# Side-chain swaps in a nanobody against an ACT domain-containing protein

The target is an ACT domain-containing protein from Alphaproteobacteria.

Target sequence: MATSNTNTGEAGTPENDGAPPVACFSVLTEADPSAVPRVLEIFALRDLIPSQIHVTRSGGDNVRAPESELTIDVQVSGVGRDASEAIARKLRAIICVHSVLTSERQPHSSL

Starting nanobody, numbered sequentially along the chain: EVQLQASGGGLVQAGGSLRLSCAASGRTRRLLGMAWFRQAPGKEREFVTAITWLAGFTSYTDSVKGRFTISRDNAKNTVYLEMNSLKPEDTAVYYCATLKGSGSLSGLKEEDIAYWGQGTQVTVSS

The predicted pose of the binder on its target:
Amino acid sequence: MATSNTNTGEAGTPENDGAPPVACFSVLTEADPSAVPRVLEIFALRDLIPSQIHVTRSGGDNVRAPESELTIDVQVSGVGRDASEAIARKLRAIICVHSVLTSERQPHSSL
Amino acid sequence: EVQLQASGGGLVQAGGSLRLSCAASGRTRRLLGMAWFRQAPGKEREFVTAITWLAGFTSYTDSVKGRFTISRDNAKNTVYLEMNSLKPEDTAVYYCATLKGSGSLSGLKEEDIAYWGQGTQVTVSS
């Protein structure tokens, strides 16, 4: 098995071996052609392959409008809290980035 | 500027349910997510739950986990809070809020909030 993402299941977990948590990075940027590549490079440099990437231009369809911005949501599995904070710090350092909100989806909730 | 209109509060018996809604209007272009906070009499306003706008990731304070569900309708710029198995301890004014996009969804504080709604009263009688 050549995957770098290893599930360490403990014996006796009920019905689920547990998918790794999914971290989401919600990034607000200027509507700049370089914004999406710069944001994604942060993940590539960490050898991370996002499971989903969603990009929406907020504020309408006029790319010349100064209030146009991009919302970039990057979802990545298998990233712990410390790694998420490190990634968020790198994202916030990108000049065109206004803000970064981190969140995570809990593993399966078979309570 | 963003305006937030919360509704759906009221009086309910313990064990009952309520559904709150909060509609955002104005300049909603920078909406990364929305949250619910609550303030009981004599207490500081506290985080309840939040949701990210695009992907719908959620976070809940421990005391409401499993009982409350946040959801959103992007087309209506609206978030909802379904509150089930209500307890007298849930009595508070509930405020919806928009997020600045600082920090983590699971650790939101008032400093992470861009705009606040007026609040809606929820009273849970025993």

All structures here are modeled, so every effect on binding is a prediction and not a measurement.

## Mutant 1

In the binder's CDR3, glycine 101 goes to glutamine and glycine 103 to aspartate. The glycines form backbone-to-backbone hydrogen bonds with the target, Gly101 with Val100 and Leu101, and Gly103 with Thr102. The mutant scores below the starting design and has no reliable binding pose. Added side chains may obstruct the loop's approach to this target strand.

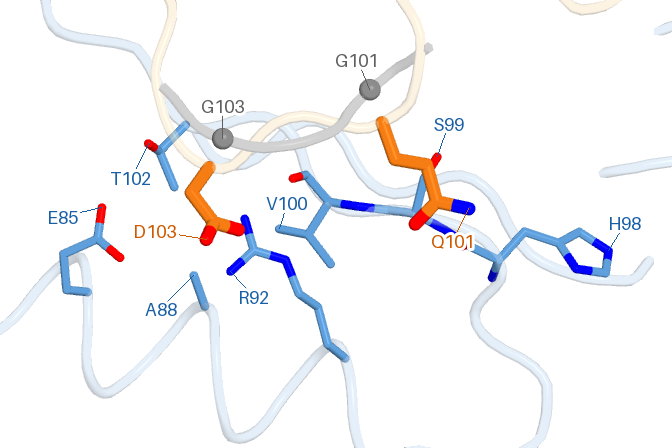
Gln101 and Asp103 overlaid on the earlier pose near target Arg92, Val100 and Thr102, with old side chains gray, new ones orange and target residues blue. Each close-up shows one of several predicted models, with close polar atoms joined by dashes; the description keeps to bonds found in a majority of the models.

## Mutant 2

The swaps are threonine 52 to leucine and alanine 55 to threonine, both in CDR2. Thr52 grazes target Leu101 and Ser103, while Ala55 grazes target Cys24, Asp73 and Gln75. Predicted binding is reduced, so the starting design stays. The mutant's placement is uncertain, perhaps because one or both larger side chains lack room.

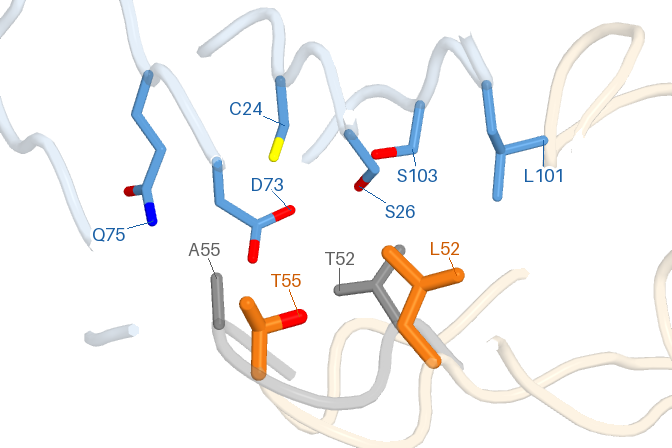
Leu52 and Thr55 with target Cys24, Asp73, Gln75, Leu101 and Ser103.

## Mutant 3

This mutant changes arginine 29 to serine in CDR1, where the arginine rests against Gly59 in a target loop. It scores above the starting design and becomes the best design so far. Ser29 only brushes target Ser58, so the contacts do not readily explain the gain.

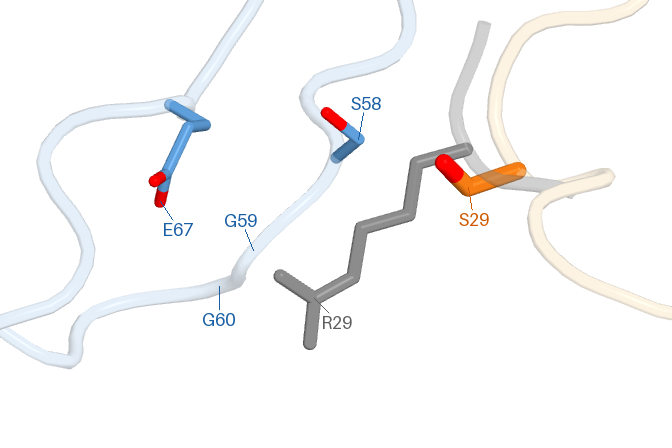
Arginine 29 to serine, with target Ser58, Gly59, Gly60 and Glu67.

## Mutant 4

Binder glycine 56 goes to valine and glycine 103 to tryptophan. Gly56 lightly touches target Arg105, and Gly103 pairs with the backbone of target Thr102. The mutant scores far below the best design so far, and no dependable pose emerges. A bulky indole could disturb the backbone pairing, although the valine may also contribute.

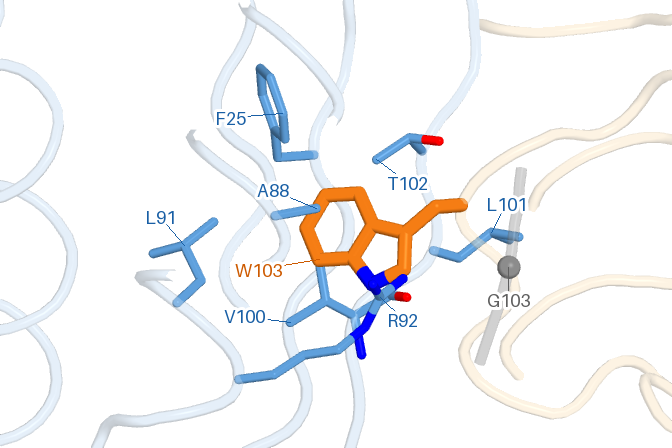
Glycine 103 to tryptophan, overlaid on the earlier pose near target Arg92, Val100 and Thr102.

## Mutant 5

Here the binder's serine 29 changes to glycine and leucine 99 to phenylalanine. Ser29 brushes target Ser58, and Leu99 packs against target Leu101. Predicted binding is greatly reduced, and the binder cannot be placed with confidence. Glycine may loosen CDR1, or the flat ring may fit poorly where the leucines met.

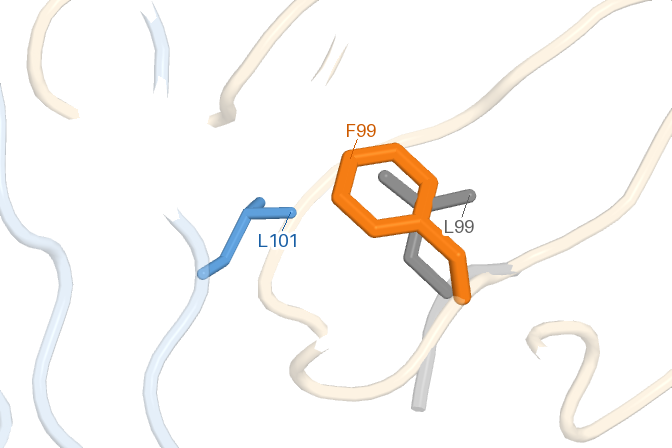
Leucine 99 to phenylalanine, overlaid on the earlier pose beside target Leu101.

## Mutant 6

This mutant combines threonine 58 to glycine with glycine 103 to lysine. Binder Thr58 has marginal contact with target Glu104, while Gly103 bonds to the backbone of target Thr102. It scores far below the best design so far and lacks a reliable pose. Lysine might crowd the strand or bring an unfavorable positive charge near target Arg92, but its effect is not isolated.

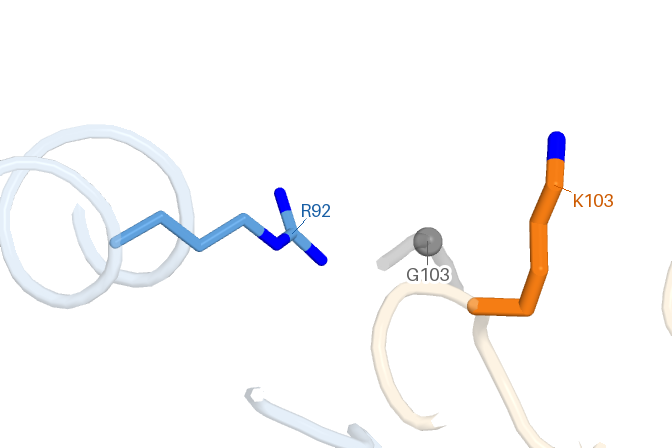
Glycine 103 to lysine, with target Arg92.

## Mutant 7

In CDR3, leucine 99 goes to glycine and leucine 105 to phenylalanine. Leu99 lies against target Leu101, while Leu105 rests on target Ser103 and pairs with the backbone of target Thr102. Predicted binding is sharply reduced, with no trustworthy pose. Lost hydrophobic packing at position 99 and extra bulk at 105 are both plausible causes.

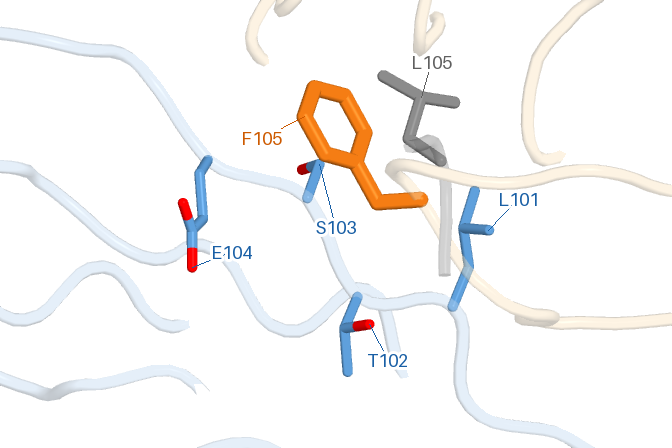
Leucine 105 to phenylalanine, overlaid on the earlier pose along target Leu101 to Glu104.

## Mutant 8

The only swap is phenylalanine 57 to leucine in CDR2. The ring packs across target Val22, Cys24, Gln75, Ser103, Glu104 and Arg105. The mutant scores far below the best design so far, and its pose is unresolved. Leucine is also hydrophobic, which suggests that this patch, spread over several strands, needs the breadth and flatness of the ring.

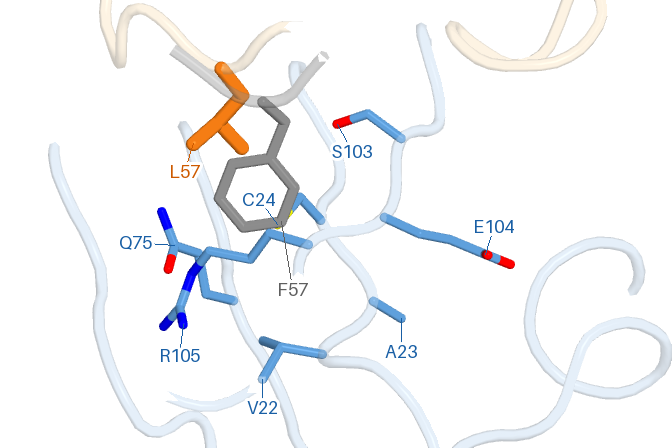
Phenylalanine 57 to leucine, with target Val22, Cys24, Gln75 and Ser103 to Arg105.

## Mutant 9

Serine 29 to asparagine now accompanies phenylalanine 57 to leucine. Binder Ser29 grazes target Ser58, and Phe57 covers the patch around target Val22 and Cys24. Predicted binding is again greatly reduced, without a dependable pose. Losing the ring is probably explanation enough, and asparagine does not compensate.

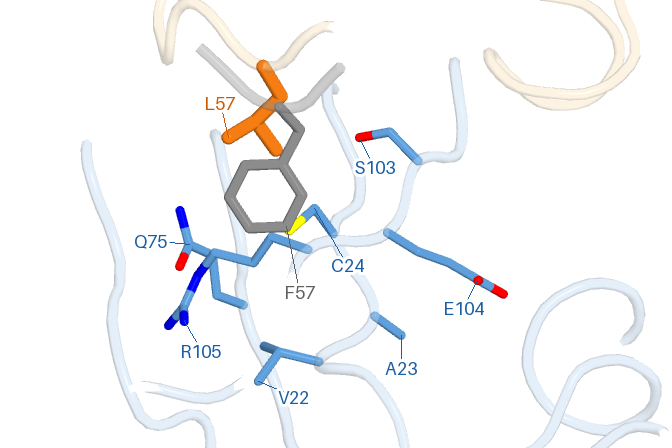
The swap to Leu57, with target Val22 to Cys24, Gln75 and Arg105.

## Mutant 10

The binder's leucine 32 goes to valine and leucine 99 to tyrosine. They sit against target Ser26 and Leu101, respectively. The mutant scores far below the best design so far and has no clear placement. Valine may fall short of the target surface, or tyrosine may fit poorly. Every replacement of Leu99 accompanies a large loss, although none is tested alone.

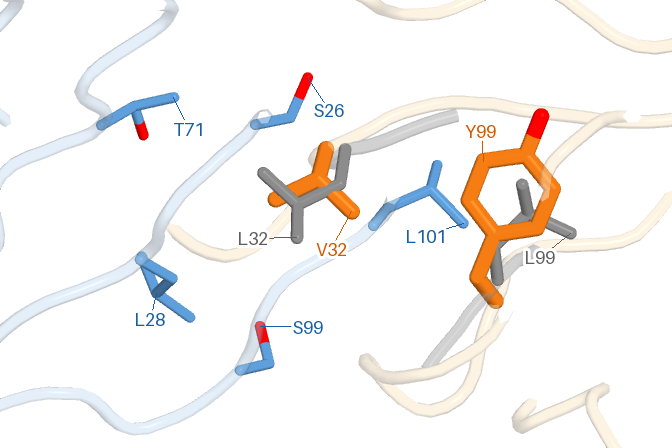
Val32 and Tyr99 with target Ser26, Leu28, Thr71 and Leu101.

## Mutant 11

The swaps are threonine 58 to isoleucine and glycine 101 to aspartate. Binder Thr58 skims target Glu104, and Gly101 pairs with the backbone of target Val100 and Leu101. Predicted binding is strongly reduced, and the pose is uncertain. As in mutant 1, a side chain at position 101 may hinder backbone pairing, though the partner swap could share the blame.

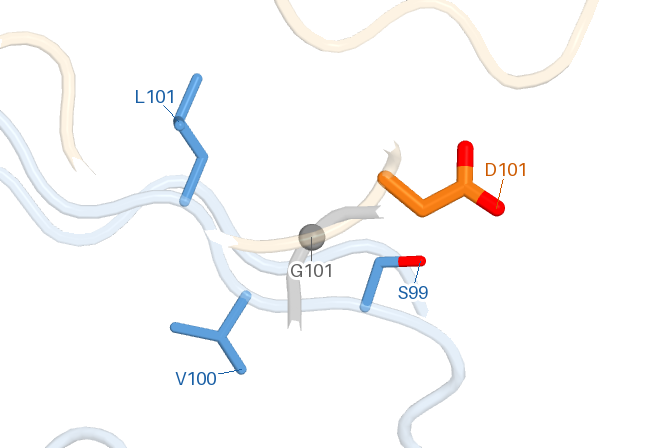
Glycine 101 to aspartate, with target Ser99, Val100 and Leu101.

## Mutant 12

This mutant changes serine 102 to tryptophan in CDR3, where the serine makes faint contact with target Arg92 and Val100. It scores below the best design so far and yields no reliable pose. The indole is probably too large for this spot between the target's helix and strand.

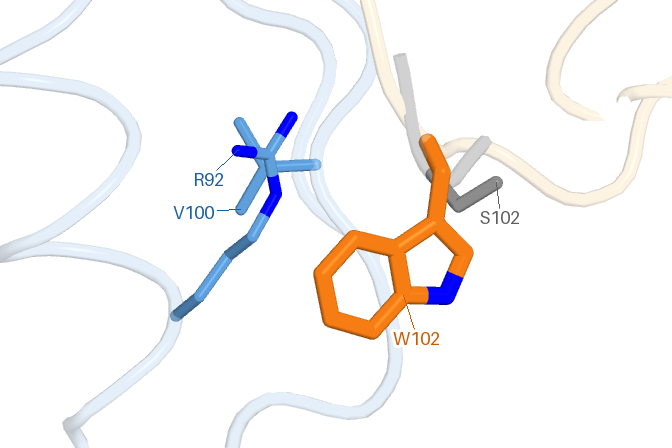
Serine 102 to tryptophan, with target Arg92 and Val100.

## Mutant 13

Binder threonine 52 goes to valine and serine 102 to aspartate. Thr52 lightly touches target Leu101 and Ser103, as Ser102 does target Arg92 and Val100. Predicted binding is greatly improved, and both swaps join Ser29 in the best design so far.

Asp102 forms a salt bridge with target Arg92, packs against target Ser99 and hydrogen-bonds to the backbone of target Val100. Val52 keeps only light contacts, now including target Ser26 and Asp73. Binder Gly103 gains a backbone bond with target Val100, while binder Lys100 loses its backbone bond to target Ser99. A compact acid facing the arginine is the likeliest source of the gain, but valine may contribute.

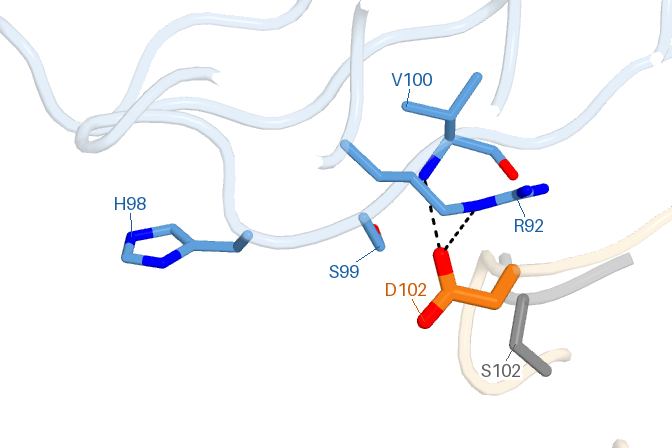
Serine 102 to aspartate, with target Arg92, His98, Ser99 and Val100.

## Mutant 14

This mutant combines alanine 55 to tyrosine with serine 106 to proline. Binder Ala55 grazes target Cys24, Asp73 and Gln75, whereas Ser106 has no persistent target contact. It scores far below the best design so far and cannot be placed reliably. Tyrosine may overfill a tight space, or proline may distort CDR3.

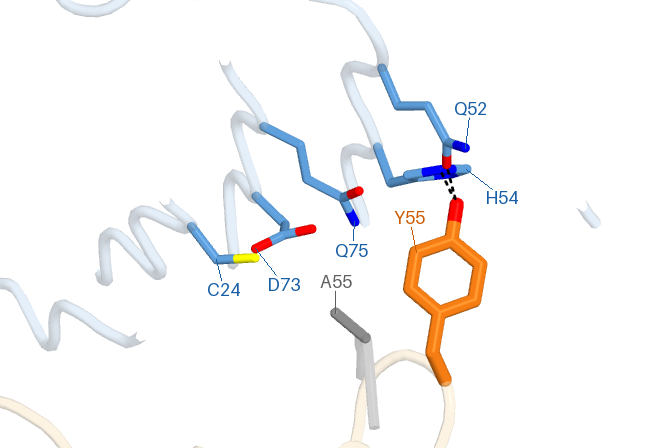
Alanine 55 to tyrosine, with target Cys24, His54, Asp73 and Gln75.

## Mutant 15

The binder's leucine 54 goes to tryptophan and serine 104 to isoleucine. Leu54 rests on target Thr71 and Asp73, and Ser104 skims target Leu101 and Thr102. The mutant scores far above the best design so far, and both swaps are carried forward.

Trp54 lies against target Thr56 and Thr71, while Ile104 only brushes target Arg81, Leu101 and Thr102. Binder Ser29 and Ala55 now pack against target Ser58 and Asp73, respectively, although Gly101 loses its backbone bond with target Val100. The indole plausibly covers more of the target's sheet, but neither swap is tested separately.

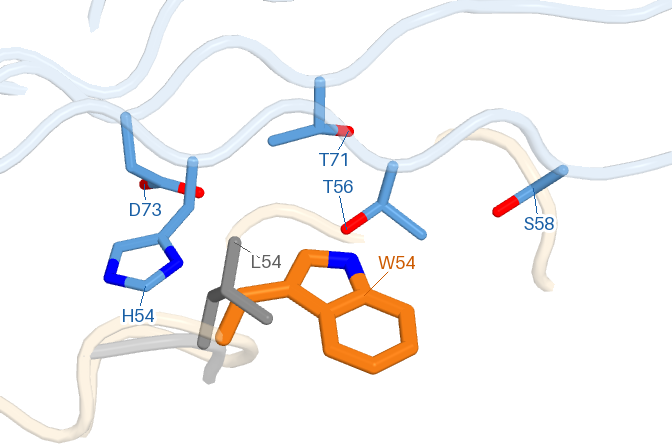
Leucine 54 to tryptophan, with target His54, Thr56, Thr71 and Asp73.

## Mutant 16

Glycine 103 to tryptophan is now made alone. This binder glycine pairs with the backbone of target Val100 and Thr102, and its backbone also makes a further hydrogen bond to Thr102. Predicted binding is greatly reduced.

Trp103 packs against target Leu101 but, of those bonds, keeps only the backbone pairing with Thr102. Binder Trp54 trades target Thr56 for His54 and Asp73, and binder Arg30 and Leu32 lose their packing against target His98 and Thr71. The added bulk seems to shift how the whole binder sits.

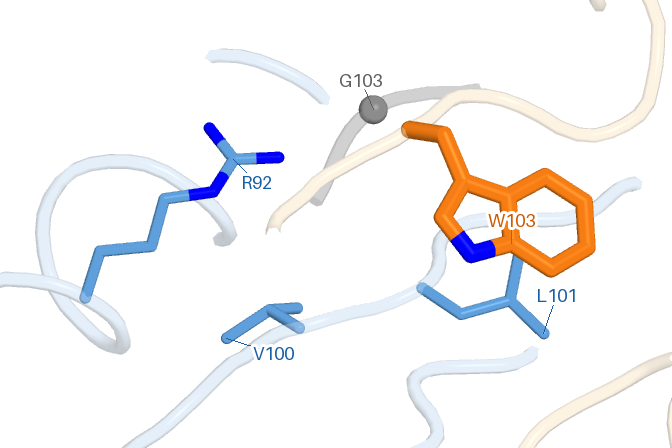
Glycine 103 to tryptophan, with target Arg92, Val100 and Leu101.

## Mutant 17

The swap is glycine 103 to asparagine, replacing the same binder glycine that bonds to target Val100 and Thr102. The mutant scores far below the best design so far.

Asn103 retains backbone pairing with both residues but loses the further bond to Thr102. Binder Ser29, Arg30 and Leu32 lose packing against target Ser58, His98 and Thr71, respectively, while Trp54 gains contacts with target His54 and Asp73. Even a modest side chain here appears to unsettle CDR1.

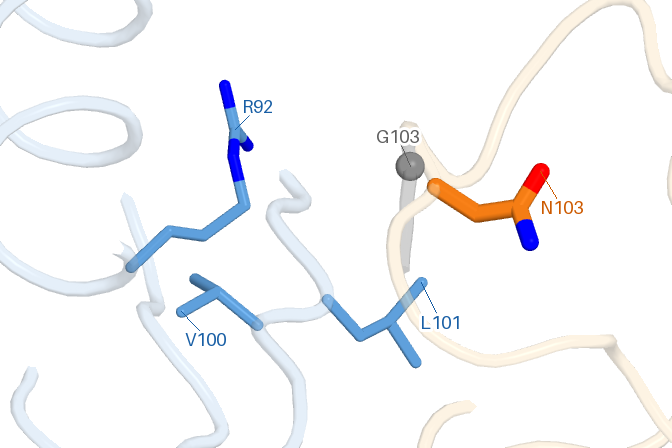
Glycine 103 to asparagine, with target Arg92, Val100 and Leu101.

## Final design

The best design overall is mutant 15, which scores far above the start and has a confidently predicted interface. It carries arginine 29 to serine, threonine 52 to valine, leucine 54 to tryptophan, serine 102 to aspartate and serine 104 to isoleucine.

Final sequence: EVQLQASGGGLVQAGGSLRLSCAASGRTSRLLGMAWFRQAPGKEREFVTAIVWWAGFTSYTDSVKGRFTISRDNAKNTVYLEMNSLKPEDTAVYYCATLKGDGILSGLKEEDIAYWGQGTQVTVSS

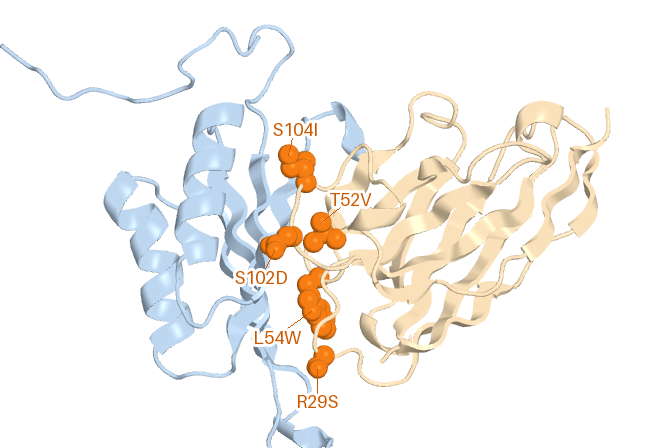
The final complex, with the target pale blue, the binder pale orange and side chains that differ from the start as orange spheres.

## What this target wants from a binder

The predictions favor a CDR3 whose backbone pairs with the target strand from Val100 to Thr102, through binder Gly101, Gly103 and Leu105. Glycine is clearly preferred at 103, and probably at 101. Between them, a small acidic residue at 102 complements target Arg92.

In CDR2, the models favor broad aromatic side chains: Phe57 over the patch around target Val22 and Cys24, and probably Trp54 over target Thr56 and Thr71. Binder Leu32 and Leu99 supply aliphatic packing around target Leu101. In CDR1, serine is favored over arginine at 29 and hydrogen-bonds to target Glu69 in the final model. Binder Arg27 and Arg30 form salt bridges with that glutamate, and Arg27 also reaches target Glu67.

The predictions argue against adding a side chain at binder position 103, placing tryptophan at 102 or trading the ring at 57 for leucine. Less firmly, because the evidence comes from paired swaps, they also disfavor replacing Leu99 or enlarging Ala55 or Gly101.